Student: The target is a DUF6385 domain-containing protein from Paenibacillus, possibly just one domain of it: MSKKTRHCLRKGRSCLPPRCKKNGESKKPCGSNRKPASPFFSEQVFADISTTDDFIALPPQDTSNKSVYSYAVVNKGSEPVLAQVEIGPNGRDYTIDVEEVVPTGATAVVVPARFQRFTRLLVRSLNVGKPTGVTVYFQSQRAR

The binder is a nanobody, numbered sequentially along its chain, and starts as: EVQLVESGGGLVQAGGSLRLSCVASGINASLKYAAWYRQPPGNERDWVATIINSNPDYADSVKGRFTVSRDNAKNTLYLQMNSLEPEDTATYYCWDMQKEIWGQGTLVTVSS

Structure prediction before any mutation:
């Protein structure tokens, strides 16, 4: 836009965005274009998870009304963590979609590679008897 | 095997309070990583609250009104529900995050 972006142009032309200059015969009336609904941001935080040798399954997320979403796994502890993203159609039946090892001191962002209505994150200690402390964020934007 | 049994549901007027309990029983029963869910009539199950070790977390719709706690000696998870609204009407379920098992649910009905 005006910062680095001018509304366009170039060479001394006006850079005002086009207004509804024509009320096309085939198009909706110019004034009917309400701004698209703003994305609605939401966040769930699962703080201070102490991992165990068994997976801890975090609550499922229903993604049917979310346009963008991802998990962040923040490993501030002293051992690596194994994170799995599962997906499924009904909140009961799941398949593994993405798996990642998050080293000590690292943050990994993981997101389902394939779409299904429900997704969940599972975490466990990578190495037997070697727990770590992690915090997990689930962040999303709701479509209108 | 491990079993979860919820109790404490019932009919309450808007603005009222209820305390739900979830008792875990069986060998190696534990509610160290546990959650409360609810299923409104005709809808899917929604997450309500989680307790991870001693750290509770809540859905936005219940923050400030609901409190989750655990009594380790009794293997019991609690959900204290205050300032209840008709929208809180649901069957409430306890869930063990490690064993991935549900209780049978307890019905809460909030009348206006």
């Amino acid at each position: 836009m005006s910062k680095k972006t001018r509304h366009c142009l170039r060479k001394g032309r006006s850079c005002l965005p086009p207004r509804c200059k024509k009320n096309g015969e085939s198009k909706k009336p110019c004034g009917s274009n309400r701004k698209p609904a703003s994305p609605f941001f939401s966040e769930q935080v699962f703080a201070d998870i102490s991992t165990t040798d068994d997976f801890i399954a975090l609550p499922p997320q229903d993604t049917s009304n979310k346009s963008v979403y991802s998990y962040a796994v923040v490993n501030k502890g002293s051992e690596p963590v194994l994170a799995q993203v599962e997906i499924g159609p009904n909140g009961r039946d799941y398949t593994i979609d993405v798996e990642e090892v998050v080293p000590t001191g690292a943050t990994a962002v993981v997101v389902p590679a394939r779409f299904q209505r429900f997704t969940r994150l599972l975490v466990r200690s990578l190495n037997v008897g070697k727990p770590t402390g992690v915090t997990v964020y689930f962040q999303s934007q709701r479509a209108r | 095997e491990v079993q979860l049994v919820e109790s404490g549901g019932g009919l309450v007027q808007a603005g009222g309070s209820l305390r739900l309990s979830c008792v875990a029983s069986g060998i190696n029963a534990s509610l160290k990583y546990a959650a409360w869910y609810r299923q409104p009539p005709g809808n899917e199950r929604d997450w309500v609250a989680t307790i991870i070790n001693s750290n509770p977390d809540y859905a936005d719709s219940v923050k400030g009104r609901f409190t989750v706690s655990r009594d380790n000696a009794k293997n019991t998870l609690y959900l204290q529900m205050n300032s209840l609204e008709p929208e809180d009407t649901a069957t409430y379920y306890c869930w063990d995050m490690q064993k991935e098992i549900w209780g049978q649910g307890t019905l809460v009905t909030v009348s206006s």

How does it sit?

Tutor: It covers the target's strands and loops from Q44 to P60. Framework residues Y37 and W47 lie against target P59, while Y33 in CDR1, I52 in CDR2 and M97 in CDR3 meet a hydrophobic patch including target F46, I49 and I56. Binder E100 forms a salt bridge with target R120. All structures and outcomes here are model predictions, plausible but untested by experiment.

Student: In CDR2, T50 only grazes target F46 and P59. What does T50N do?

Tutor: The variant is more likely to bind, by the model, and becomes the reference, the design to beat. N50 rests against P59, so a closer fit may explain the gain.

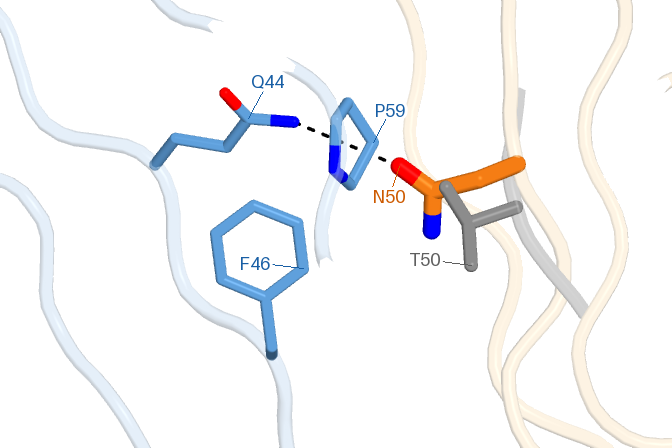
Binder replacement T50N near target Q44, F46 and P59, with the old side chain gray, the new one orange and target residues blue. Only one of the repeated predictions is pictured each time, with dashes for its possible hydrogen bonds; the description keeps to bonds found in a majority of the models.

Student: What about D57L with M97Y? Binder D57 brushes target Q44 and V45. M97 contacts target I56, A57 and L58, with a backbone-to-backbone hydrogen bond to A57.

Tutor: The pair is predicted to destabilize the complex greatly and is dropped. No reliable binding arrangement emerges. A rigid ring may fit poorly where methionine bends, but either replacement could be responsible.

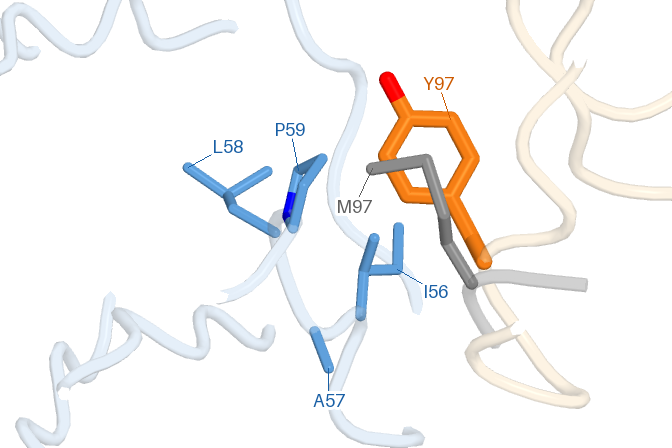
M97Y beside target I56, A57, L58 and P59.

Student: Binder I52 lies against target F46 and I49, while E100 touches target A57 and pairs with R120. How does I52V with E100D fare?

Tutor: It is less likely to bind, by the model, so both are discarded. V52 keeps both partners, but D100 has no lasting contact. Binder W95 picks up target A57, while Y37, W47 and M97 each lose a contact. Aspartate may be too short to reach R120, though valine's smaller size could also matter.

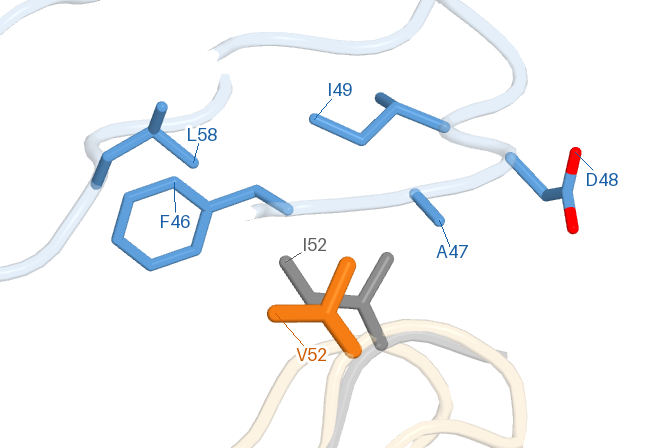
I52V with target F46, A47, D48, I49 and L58.

Student: In CDR2, N55 hydrogen-bonds to target D48 and the backbone of A47. What happens with N55D?

Tutor: The model predicts a less stable complex, so N55 stays. The binder's placement becomes uncertain. Aspartate lacks asparagine's hydrogen-bond donor and would put a negative charge beside D48, a likely cause.

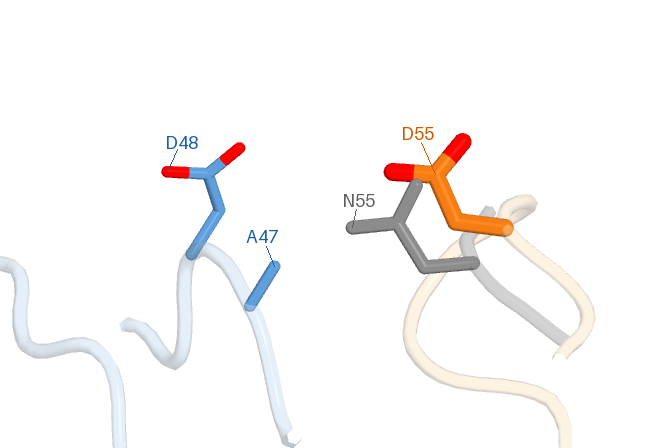
N55D beside target A47 and D48.

Student: And D57S with M97V? Binder D57 still skims target Q44 and V45, and M97 runs along target I56 to L58.

Tutor: This variant is far less likely to bind, by the model, and the reference stands. It has no dependable pose. Short, branched valine may not cover methionine's surface, but its effect cannot be separated from serine's.

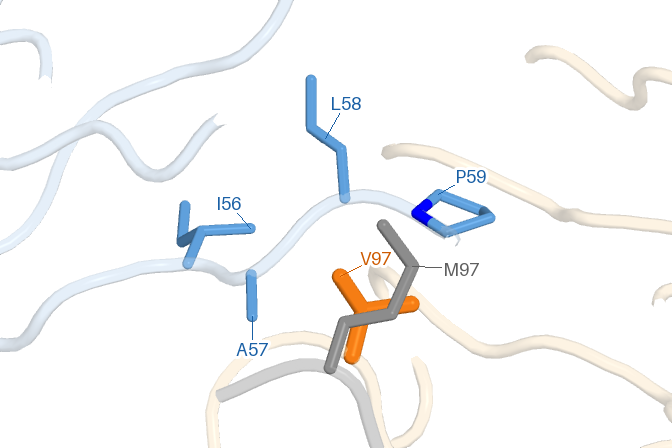
M97V near target I56, A57, L58 and P59, with the variant laid onto the earlier design's pose.

Student: In CDR3, Q98 hydrogen-bonds to target T52 and touches I56. What does Q98R bring?

Tutor: It is predicted to stabilize the complex and joins N50 in the reference. R98 lies against target T52 and D54 and forms a salt bridge with D54. Binder K99 also pairs with D54, while M97 loses target L58. A long, positive side chain seems to suit this acidic spot.

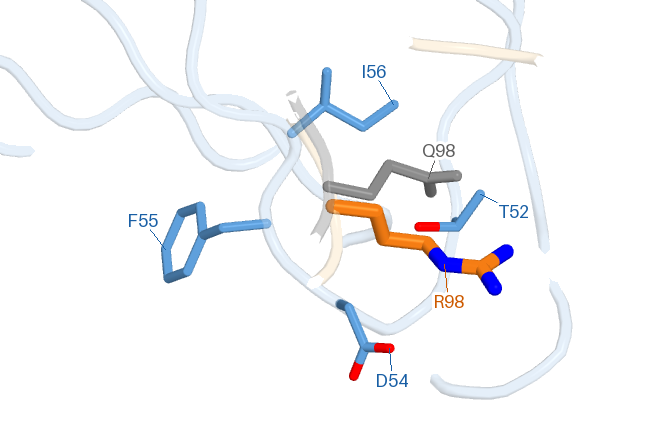
Q98R with target T52, D54, F55 and I56.

Student: With R98 now on target T52 and D54, what does R98S do?

Tutor: Binding becomes much less likely, by the model, so arginine is kept. S98 only just reaches target F55 and I56, and both salt bridges to D54 vanish. Serine probably lacks the necessary reach as well as the charge.

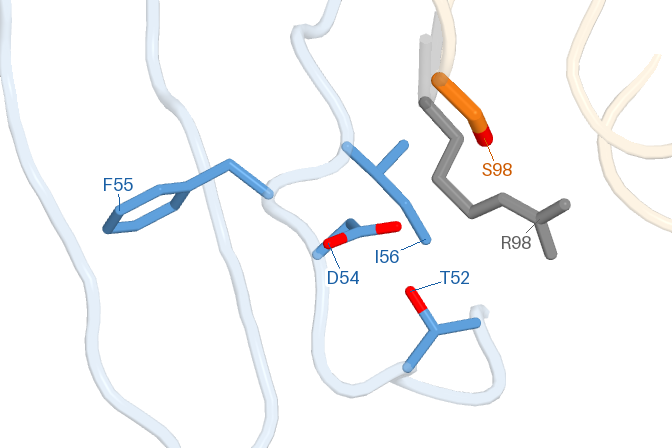
R98S with target T52, D54, F55 and I56.

Student: What about M97W alone? Here M97 touches target I56, A57 and P59 and keeps its backbone bond to A57.

Tutor: A large destabilization is predicted, and M97 remains. The model cannot place this variant with confidence. Tryptophan's bulk may prevent the two backbones from coming close enough to pair.

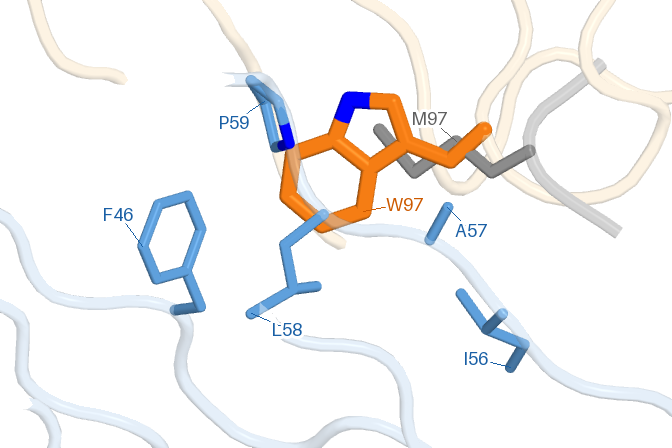
M97W among target F46, I56, A57, L58 and P59.

Student: How does I52L with D57N compare? Binder I52 sits on target F46 and I49, and D57 now hydrogen-bonds to target Q44.

Tutor: The variant is more likely to bind, by the model, and both replacements enter the reference. L52 keeps the same partners, while N57 settles against F46. Binder M97 trades side-chain contact with target A57 for L58, and R98 gains I56, though binder N53 and N55 lose hydrogen bonds to target D48. The fit around F46 may improve, but this comparison cannot divide the credit.

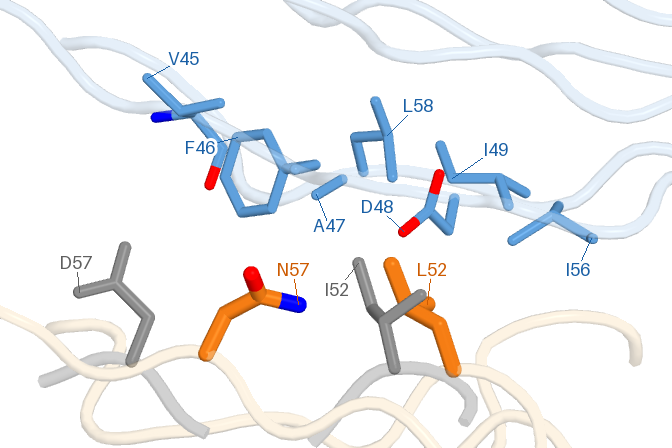
I52L and D57N with target V45, F46, A47, D48, I49, I56 and L58.

Student: Binder N57 rests on target F46. What if N57D reverses that replacement alone?

Tutor: That is predicted to destabilize the complex, so N57 stays. D57 bonds to target Q44 again instead of lying on F46, while binder M97 regains target A57 and K99 pairs with D54. With L52 present, then, asparagine itself helps, perhaps because a neutral amide suits an aromatic neighbor better than a charge does.

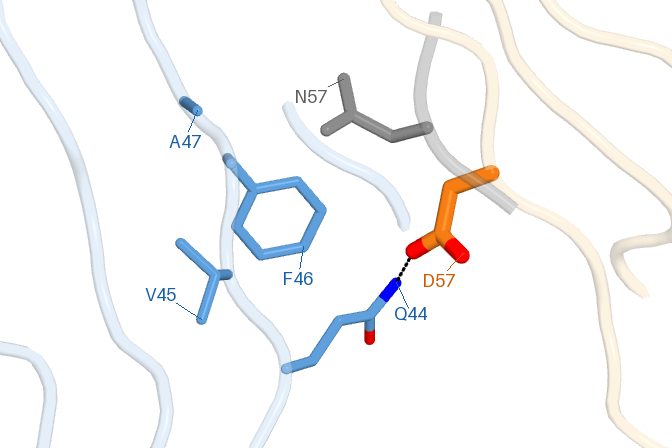
N57D near target Q44, V45, F46 and A47.

Student: In CDR1, Y33 hydrogen-bonds to the backbone of target S50 and leans on T52 and I56. What does Y33N do?

Tutor: It makes binding far less likely, by the model, and is set aside. No trustworthy pose remains. Asparagine can form hydrogen bonds, but probably lacks tyrosine's reach and broad ring surface.

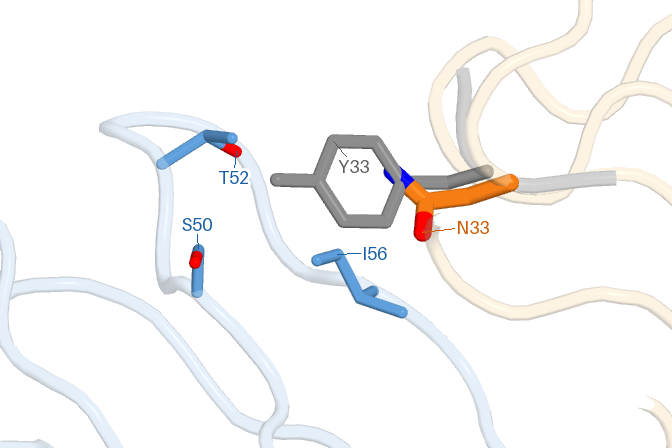
Y33N with target S50, T52 and I56.

Student: What about N57A with M97L? Binder N57 touches target F46, and M97 contacts target I56 and L58 while its backbone bonds to A57.

Tutor: The complex is predicted to be much less stable, leaving the reference unchanged. The binder has no convincing placement. Alanine may give up contact with F46, or leucine's branch may fit poorly, or both.

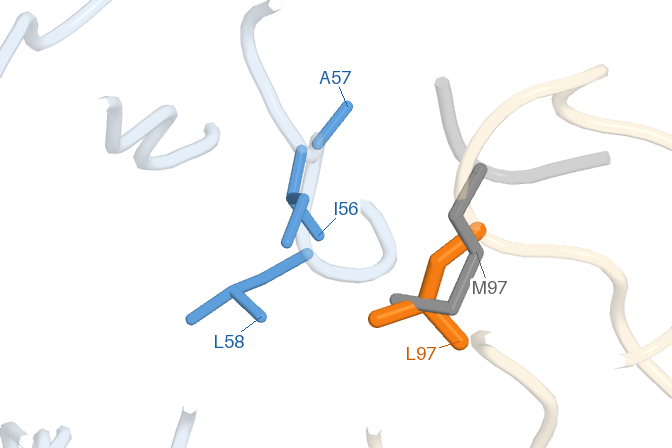
M97L beside target I56, A57 and L58.

Student: Y33 still spans target S50, T52 and I56. How does Y33T fare?

Tutor: The model predicts strong destabilization, so tyrosine is retained. T33 touches only I56. Binder E100 gains target A57, but framework E44 loses a salt bridge with target R92. Threonine has a hydroxyl too, apparently on too short a side chain to reach S50.

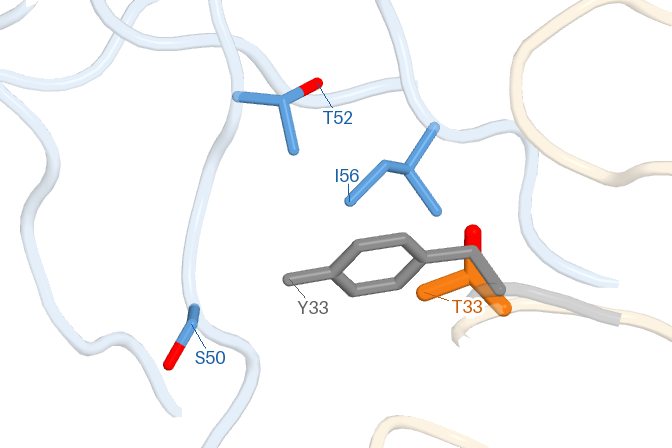
Y33T with target S50, T52 and I56.

Student: And Y33L, in place of that same ring on target T52 and I56 and its bond to S50?

Tutor: This variant is much less likely to bind, by the model, and is not adopted. Its pose is unresolved. Together, the three replacements suggest that neither polarity nor hydrophobicity alone is enough, and that tyrosine works by combining a ring with a far-reaching hydroxyl.

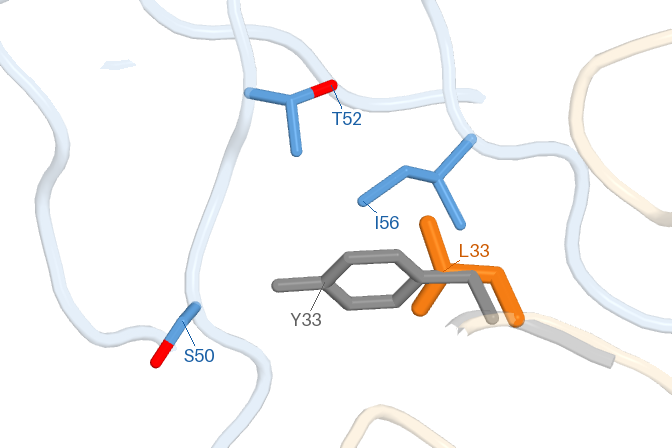
Y33L with target S50, T52 and I56.

Student: Binder R98 now lies across target T52, D54 and I56. What happens with R98H?

Tutor: It is predicted to destabilize the complex sharply, so R98 stays. The model finds no clear way to dock it. Histidine is shorter and mostly uncharged at neutral pH, so, like serine, it probably cannot cover this site.

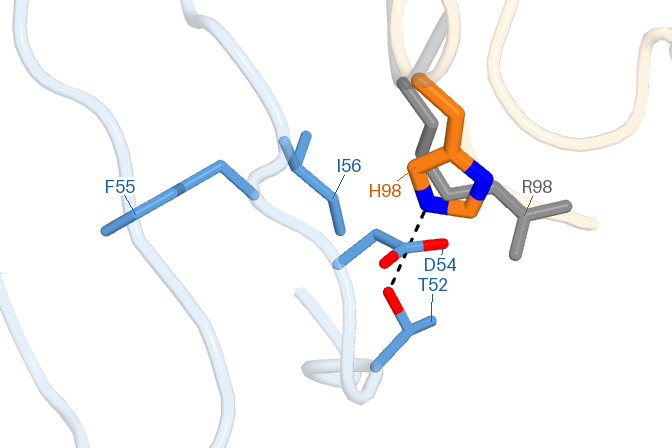
R98H with target T52, D54, F55 and I56.

Student: In CDR1, L31 has no persistent contact with the target. What does L31V do?

Tutor: The variant is more likely to bind, by the model, and becomes the reference. V31 makes no lasting contact either, though binder N57 gains a hydrogen bond to the backbone of target V45. The effect may be indirect, and the contacts do not explain how it arises.

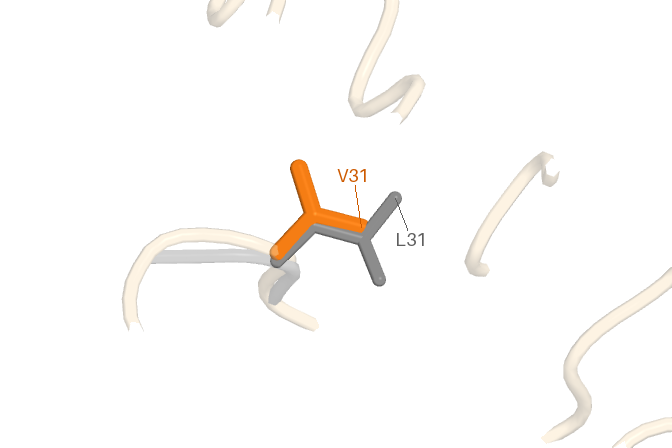
L31V, with no target residue close enough to be drawn.

Student: Which design comes out best overall?

Tutor: The one carrying L31V, T50N, I52L, D57N and Q98R. By the model, it is far more likely to bind than the start, and its interface is confidently predicted. Its sequence is: EVQLVESGGGLVQAGGSLRLSCVASGINASVKYAAWYRQPPGNERDWVANILNSNPNYADSVKGRFTVSRDNAKNTLYLQMNSLEPEDTATYYCWDMRKEIWGQGTLVTVSS

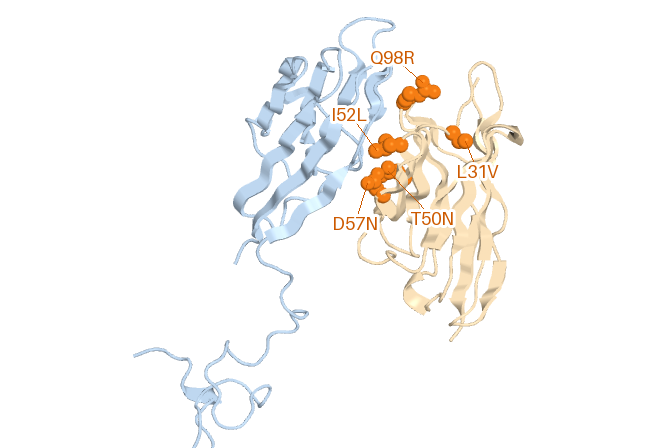
The whole final complex, with the target pale blue, the binder pale orange and side chains that differ from the start as orange spheres.

Student: So what does this target want from a binder?

Tutor: The predictions favor hydrophobic cover for target F46, I49, I56 and L58, edged with polar contacts. On the binder, that means tyrosine at 33 to reach target S50, an aliphatic residue such as leucine at 52, and flexible methionine at 97, its backbone paired with target A57. Long, positive arginine suits 98, beside target D54, although its final contacts are packing rather than a salt bridge. Neutral asparagines at 55 and 57 bond to the target's backbone, and N50 and V31 are also favored. Binder Y37 and W47 cover target P60 and P59, while E44 and E100 pair with target R92 and R120.

The predictions argue against smaller residues at 33, short ones at 98, aspartate at 55 or 57, and tryptophan at 97. Other replacements at 97, and aspartate at 100, also look unfavorable, but they appear only in paired changes.